The target is bacterial translation initiation factor IF-1, a small protein that helps start protein synthesis. The binder is a 94-residue helical minibinder. Its sequence changes over the trials below, while the target's stays fixed.

Target, IF-1: MSRDDLIQLDGTVVEVLTDGNFKVETDTGQALLARLAGKLRKFRIRVILGDRVTVGVSPYDPSHGLILHRHREDNRGPAGPPPRRGNRR

Starting binder: SNMSLEEIERAVEEIKRLVRSGEVSPRRMIRLLKRLIREAKRYLREHGGEMSKEEREKLIKDLRRLVFLYGLFQELYRREMRRRAEGEEEEEEQ

Predicted starting complex, target first:
């Protein structure tokens, strides 16, 4: 599956499974099984329970996905309304 | 005309089959999903208080799945249209 054809969704890792699989719940509430993209494995990116991730999903196989990115926590504190652009930190 | 619960359930299964086969274009899938979502929402609105707990929970679960698929196919279609438009612009610049 080419990454260029995947629909990117944000979600949260809700379970770490065997064999490098993860259960991810998308922000829309759908659960899917995902594996780390080869790039993340190559750079030794660790994904754990509770991480925010971007998954790539094919509309034609929507129960499975590929974890494309792990989101780093923002040092600005818990999320509220999106930060305003141009606002100083 | 209004769909019965049995008709809605059969249509949900047909959508799943069409997704697996890939035989239906994104545009057509979007139209099918939009109609079925509307019918499921109507059924819940009109009959939700009369449905058994199991029936209502299943229909709500199916509806969530349909909305998820609808979003995926909408994004896929949007990307296809953007790519087509970009190709046309390059040809015109020649």
């Amino acid at each position: 599956m080419s990454r260029d054809d995947l629909i990117q969704l944000d979600g949260t890792v809700v379970e770490v499974l065997t064999d490098g699989n993860f259960k991810v719940e998308t922000d829309t509430g759908q659960a899917l099984l995902a594996r780390l993209a080869g790039k993340l494995r190559k750079f030794r990116i660790r994904v754990i329970l509770g991480d925010r991730v971007t998954v790539g999903v094919s509309p034609y196989d929507p129960s499975h996905g590929l974890i494309l990115h792990r989101h780093r926590e923002d040092n600005r504190g818990p999320a509220g309304p999106p930060p305003r652009r141009g606002n100083r930190r | 005309s209004n769909m019965s619960l049995e008709e809605i359930e059969r249509a949900v299964e047909e959508i799943k089959r069409l997704v697996r086969s890939g035989e239906v274009s994104p545009r057509r899938m979007i139209r099918l999903l939009k109609r079925l979502i509307r019918e499921a929402k109507r059924y819940l609105r009109e009959h939700g208080g009369e449905m058994s707990k199991e029936e209502r929970e299943k229909l709500i679960k199916d509806l969530r799945r349909l909305v998820f698929l609808y979003g995926l196919f909408q994004e896929l279609y949007r990307r296809e249209m953007r790519r087509r438009a970009e190709g046309e612009e390059e040809e015109e610049e020649q």

Every structure and every effect on binding described here is computed: these are presumably sensible guesses from a structure prediction model, and none has been measured.

In the modelled complex, the binder's helix 3 does most of the work. F68 lies against the target's L9 and Q30, L69 against P62, and L72 against I7, L9 and P59. Further along, F73 and L76 both meet P59 and Y60, E75 rests on I7, and R79 touches I7 while its side chain hydrogen-bonds to the backbone of L6. Helix 1 adds one contact, V19 on Y60. The site is thus largely greasy, with the target's acidic D4 and D5 close to one edge.

The starting design is the first reference. A mutant replaces it only if predicted to bind better; otherwise the next edit is made on the same reference.

### Mutant 1: L72S

The edit falls in the middle of the binder's helix 3. It is predicted to weaken binding greatly. In the reference, L72 packs against the target's I7, L9 and P59; with S72 the model no longer places the binder with confidence. A likely reason is that serine is small and polar, a poor substitute for leucine on a greasy surface.

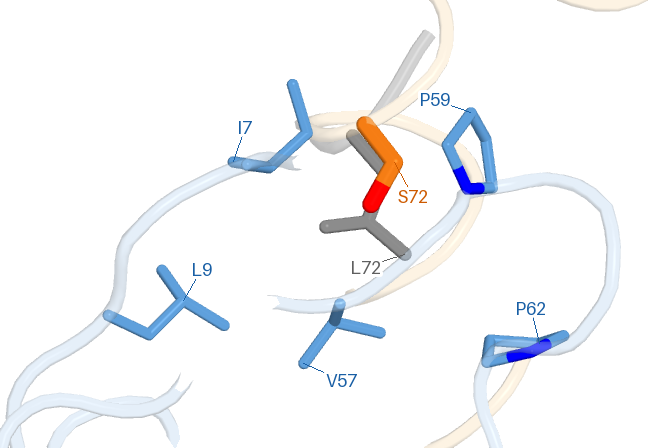
L72S on the binder, with the old side chain in gray, the new one in orange and the target's I7, L9, V57, P59 and P62 in blue. The close-ups each come from a single predicted structure, whose polar contacts are dashed; the description keeps to bonds found in a majority of the models.

### Mutant 2: V24A and K61R

V24 sits in the loop between helices 1 and 2, and K61 in helix 3. With both edits, the mutant is a better predicted binder than the reference, and it becomes the new reference. V24 only grazes the target's Y60, whereas A24 forms a hydrogen bond to Y60 through its own backbone. Residue 61 has no lasting contact before or after. Elsewhere, the binder's R83 gains a salt bridge with the target's D5. The edits came together, so neither can be given the credit.

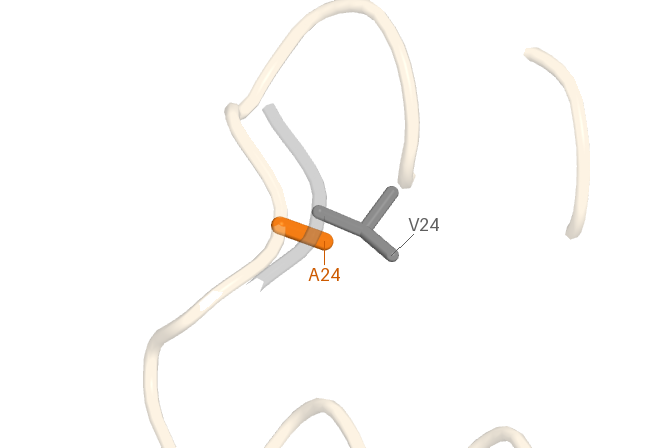
V24A in the binder's loop, with no target residue close enough to be drawn.

### Mutant 3: L69W and R79I

Both edits are in helix 3, ten residues apart. Computed binding goes down sharply. In the reference, L69 packs on P62, and R79 lies on I7 while its side chain hydrogen-bonds to the backbone of D4 and L6. The mutant has no reliable modelled pose, so no new contacts can be read. Isoleucine cannot make arginine's hydrogen bonds, which may contribute, but the pair leaves the larger tryptophan equally open to blame.

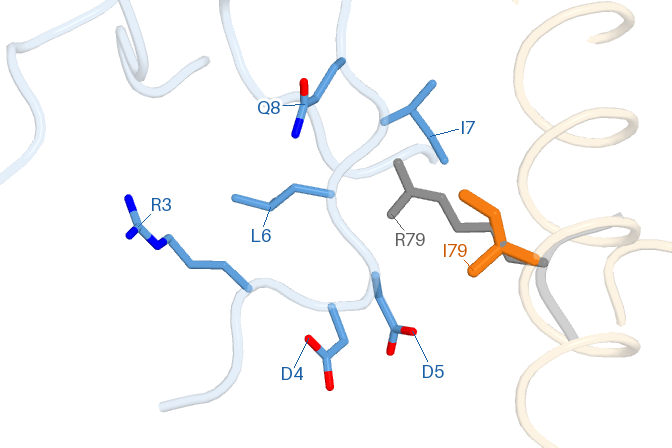
R79I laid onto the earlier design's pose, near the target's R3, D4, D5, L6, I7 and Q8.

### Mutant 4: L72V

This edit returns to L72, replacing leucine with a slightly smaller greasy residue. The mutant is a far poorer predicted binder. L72 touches I7, L9 and P59 in the reference; for V72 the model finds no placement it trusts. Since valine is also greasy, polarity cannot be the whole story here. The lost bulk, or the different shape, may matter.

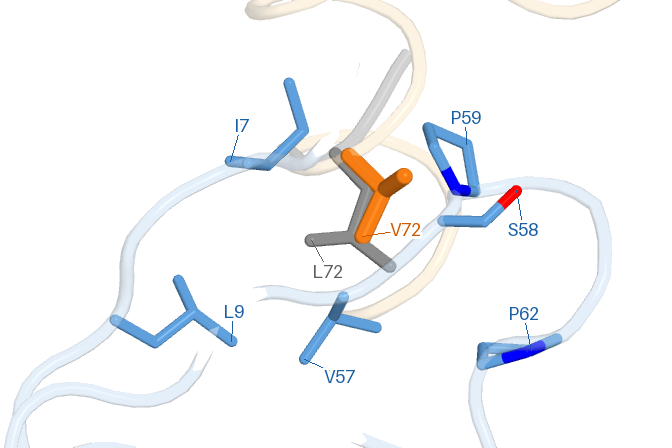
L72V laid onto the earlier design's pose, beside the target's I7, L9, V57, S58, P59 and P62.

### Mutant 5: R79E

Here a positive side chain in helix 3 becomes a negative one. The modelled interaction gets much weaker. R79 packs on I7 and hydrogen-bonds to the backbone of D4 and L6, but the pose with E79 is too uncertain to interpret. Charge offers a plausible reason: the target's D4 and D5 are nearby, and a glutamate would tend to be repelled by them.

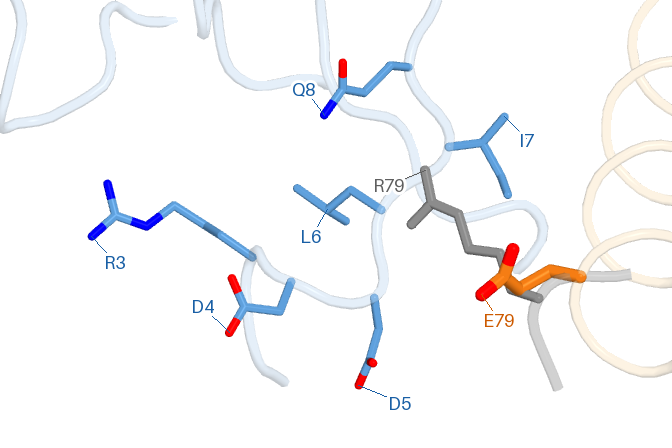
R79E on the binder, with the target's R3, D4, D5, L6, I7 and Q8.

### Mutant 6: F73Y and R83N

Both edits are in helix 3: one adds a hydroxyl to an aromatic ring, the other removes a positive charge. Together they are predicted to weaken binding by a large margin. In the reference, F73 packs on P59 and Y60, and R83 forms a salt bridge with D5. The mutant's pose is not dependable. Neutral asparagine cannot form that salt bridge, which may be part of the loss, but the share owed to F73Y remains unknown.

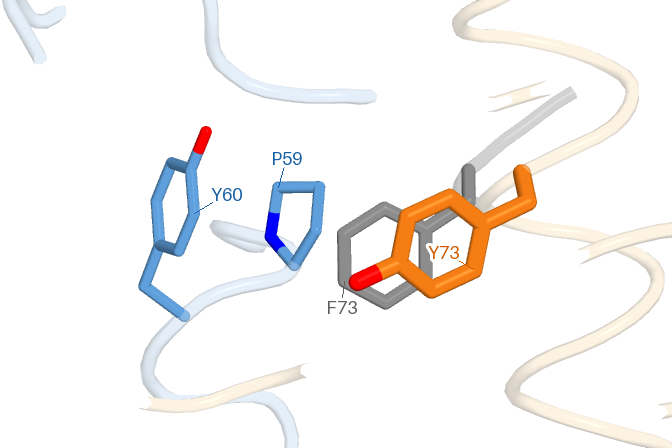
F73Y on the binder, facing the target's P59 and Y60.

### Mutant 7: E75H

E75 is a helix 3 residue whose side chain lies on the target's I7. Changing it to histidine makes a much poorer predicted binder. The model gives no trustworthy position for H75, so the fate of the I7 contact is unclear. The edit removes a negative charge and brings in a ring; either might matter, and the contacts do not say which.

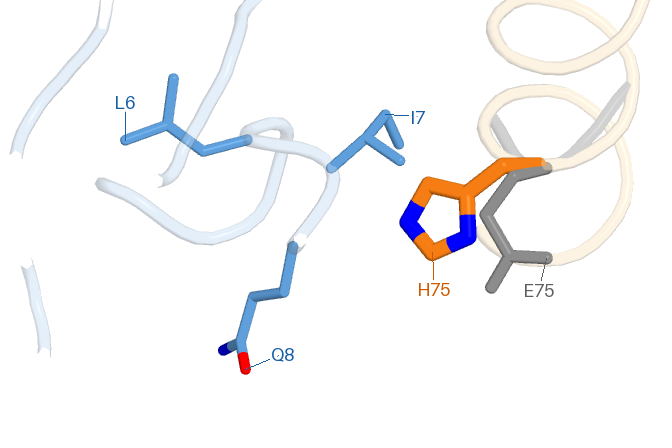
E75H laid onto the earlier design's pose, near the target's L6, I7 and Q8.

### Mutant 8: L72A

Alanine at this helix 3 position keeps a nonpolar side chain but cuts it down to a single methyl group. Computed binding falls steeply. The leucine's contacts with I7, L9 and P59 have no confident counterpart in the mutant. Alanine is probably too small to cover the greasy patch that leucine fills.

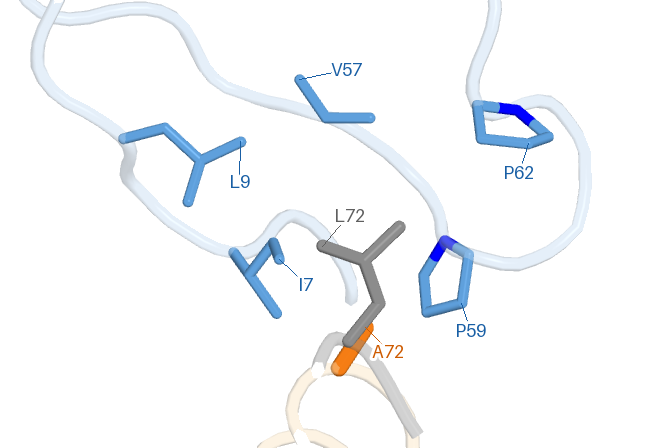
L72A on the binder, with the target's I7, L9, V57, P59 and P62.

### Mutant 9: G22I

G22 is in the loop after helix 1, where it comes only marginally close to the target's Y60. The isoleucine mutant is predicted to bind far less well. Yet I22 packs on Y60, a gain on paper, while L76 in helix 3 loses its contact with D5. That one lost contact hardly accounts for so large a drop, and the cause stays open. An added contact is no guarantee of a better prediction.

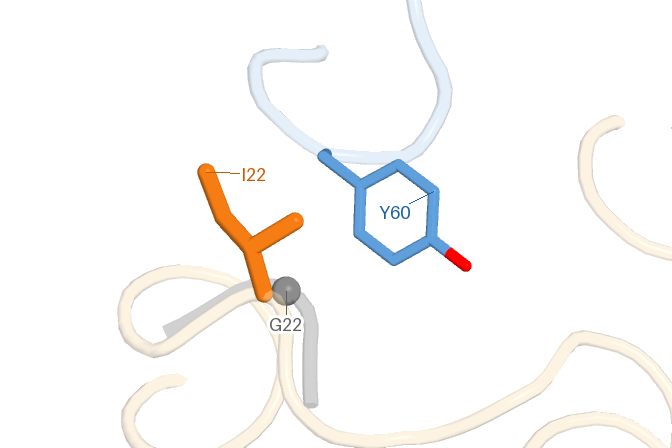
G22I in the binder's loop, next to the target's Y60.

### Mutant 10: L18M and L72D

L18 is in helix 1, at the fringe of the contact with Y60; L72 is the central helix 3 leucine. With both changed, the modelled interaction gets far weaker, and no pose is reliable. A charged aspartate is ill suited to the greasy surface of I7, L9 and P59, which probably hurts, though the paired edit prevents a clean assignment.

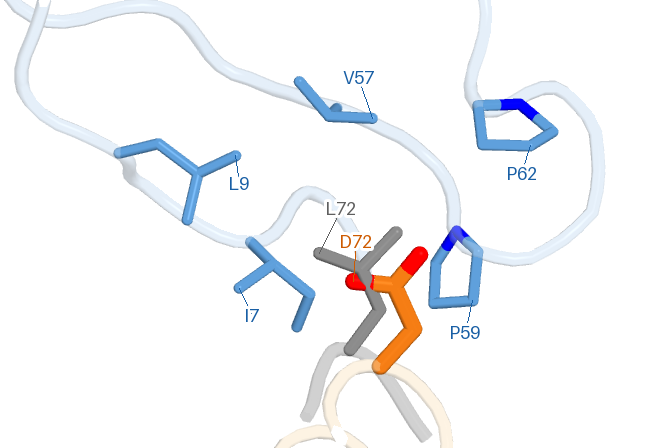
L72D laid onto the earlier design's pose, among the target's I7, L9, V57, P59 and P62.

### Mutant 11: L72I

Isoleucine has the same atoms as leucine, branched differently. Even so, the edit is predicted to weaken binding greatly. The reference's contacts with I7, L9 and P59 give way to a pose the model does not trust. Size and greasiness are essentially unchanged, so the side chain's shape is the likeliest remaining difference.

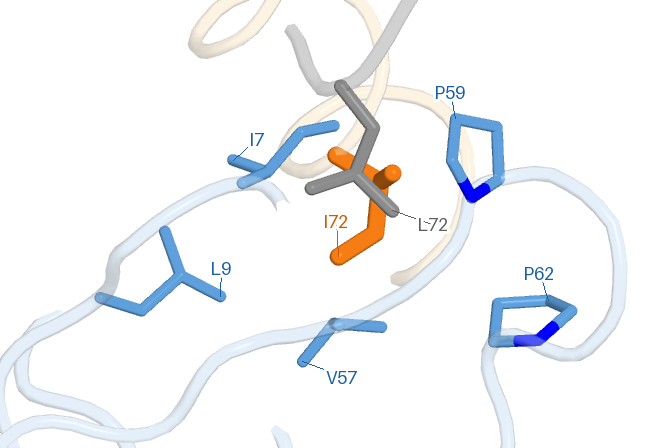
L72I on the binder, with the target's I7, L9, V57, P59 and P62.

### Mutant 12: E75Y

This edit puts a large aromatic side chain where E75 meets I7. The mutant is a much poorer predicted binder, and its placement is uncertain. Tyrosine, like histidine, lacks glutamate's negative charge and carries a ring, so the two edits together still do not separate those explanations.

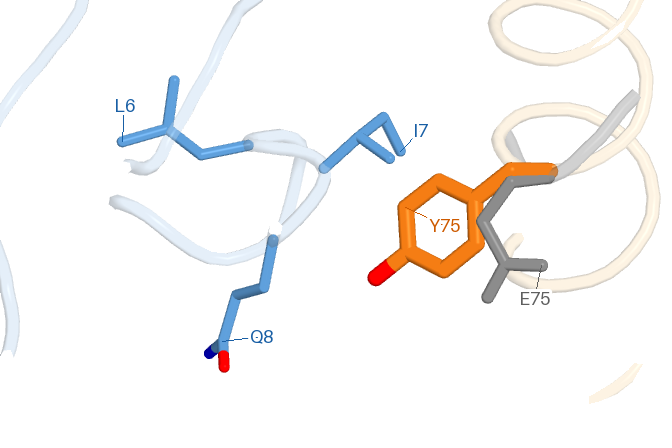
E75Y laid onto the earlier design's pose, near the target's L6, I7 and Q8.

### Mutant 13: E80R

E80 is in helix 3 and has no steady contact with the target. Reversing its charge is predicted to strengthen binding, and this mutant becomes the new reference. R80 forms a salt bridge with the target's D5. As this is a single edit, the gain belongs to it, and the attraction between opposite charges is a reasonable explanation.

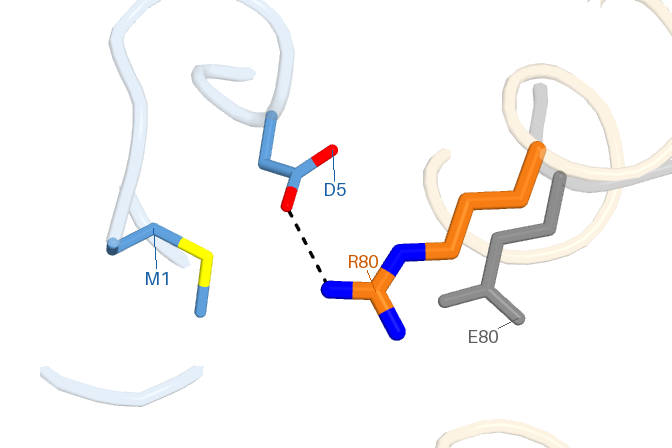
E80R on the binder, with the target's M1 and D5.

### Mutant 14: L76I and E93Q

L76 is in helix 3, and E93 is in the tail, away from any steady target contact. The double mutant has much weaker computed binding. This is not obvious from the contacts: I76 keeps those with D5 and P59 and adds I7, while Q93 touches nothing lasting. The cause is unresolved, and neither edit can be singled out.

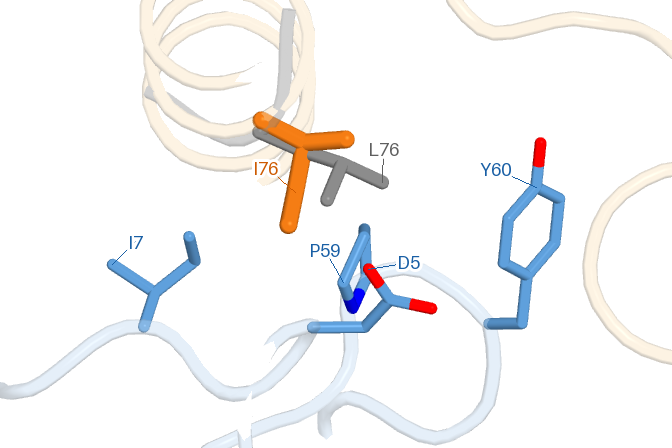
L76I on the binder, with the target's D5, I7, P59 and Y60.

### Mutant 15: E75H

The same edit as before is now made on the reference carrying R80. Again it is predicted to weaken binding greatly. This time H75 is seen to keep its contact with I7, but R83 loses both its salt bridge with D5 and its hydrogen bond to the backbone of D4. The damage therefore appears in the neighboring charged contacts rather than at I7 itself.

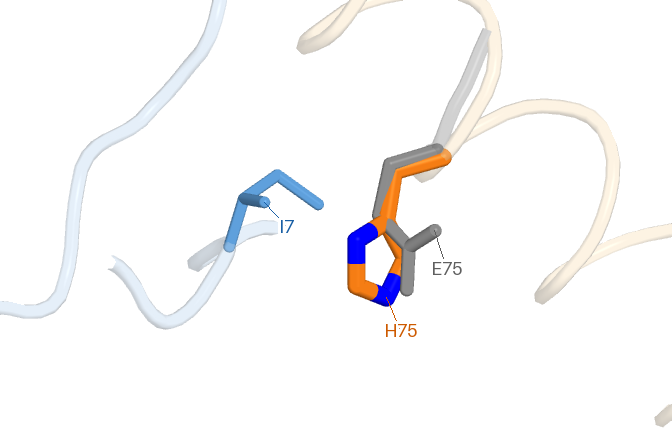
E75H on the binder, beside the target's I7.

### Mutant 16: L69M

L69, in helix 3, packs on the target's P62. Replacing it with methionine leaves predicted binding essentially unchanged, so the reference stays. M69 only brushes P62, but other binder residues make new contacts: R65 hydrogen-bonds to S63, F68 reaches L32, and L72 reaches P62. These may offset the loss.

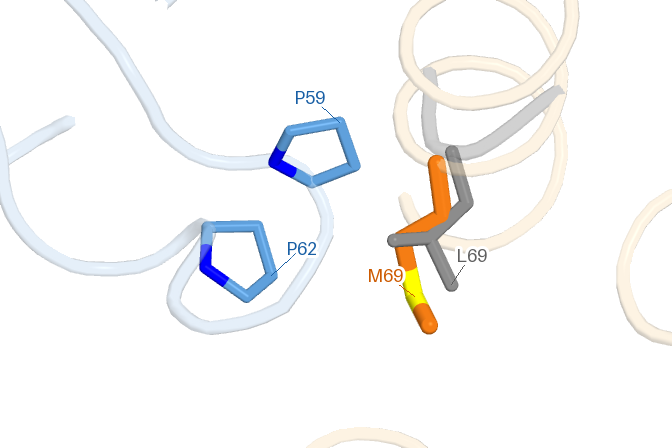
L69M on the binder, with the target's P59 and P62.

### Mutant 17: P26R

P26 is in helix 2, at the margin of the contact with Y60. Its change to arginine makes a far poorer predicted binder. R26 touches Y60 as lightly as proline did, while the distant R83 loses its hydrogen bond to the backbone of D4. The contacts do not show how the edit causes this.

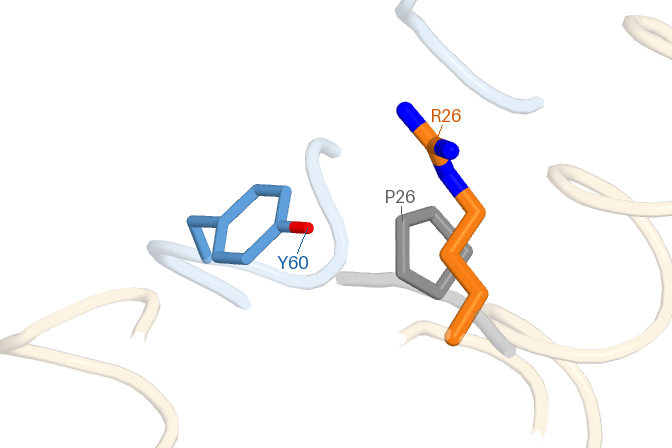
P26R on the binder, near the target's Y60.

### The best design and what IF-1 favors

The best predicted binder is the E80R mutant, which also carries V24A and K61R. Its computed binding is far better than that of the starting design.

Final binder: SNMSLEEIERAVEEIKRLVRSGEASPRRMIRLLKRLIREAKRYLREHGGEMSKEEREKLIRDLRRLVFLYGLFQELYRRRMRRRAEGEEEEEEQ

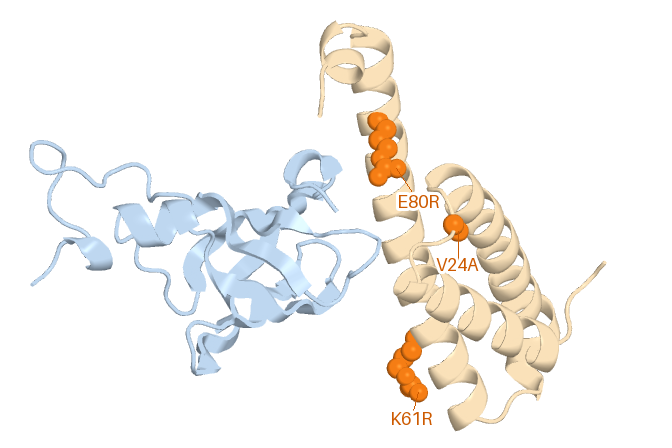
The whole final complex, with the target in pale blue, the binder in pale orange and the side chains that differ from the start as orange spheres.

The predictions favor a binder helix with a greasy face and a positively charged end. At the center, position 72 wants leucine itself against I7, L9 and P59: serine, valine, alanine and isoleucine each fail alone, and aspartate fails alongside another edit. F68 and F73 supply aromatic contacts around it, though F73 was tested only in a pair. Position 69 is more tolerant, accepting methionine in place of leucine.

Toward D4 and D5, the predictions favor arginine. R80 has the clearest support, R79 should not become acidic, and R83 probably helps, though its own replacement was tested only in a pair. E75 is best left as glutamate, since histidine and tyrosine both fare badly. Around Y60, G22 and P26 are best kept despite their slight contacts, while the backbone hydrogen bond from A24 is promising but unproven as a cause of improvement.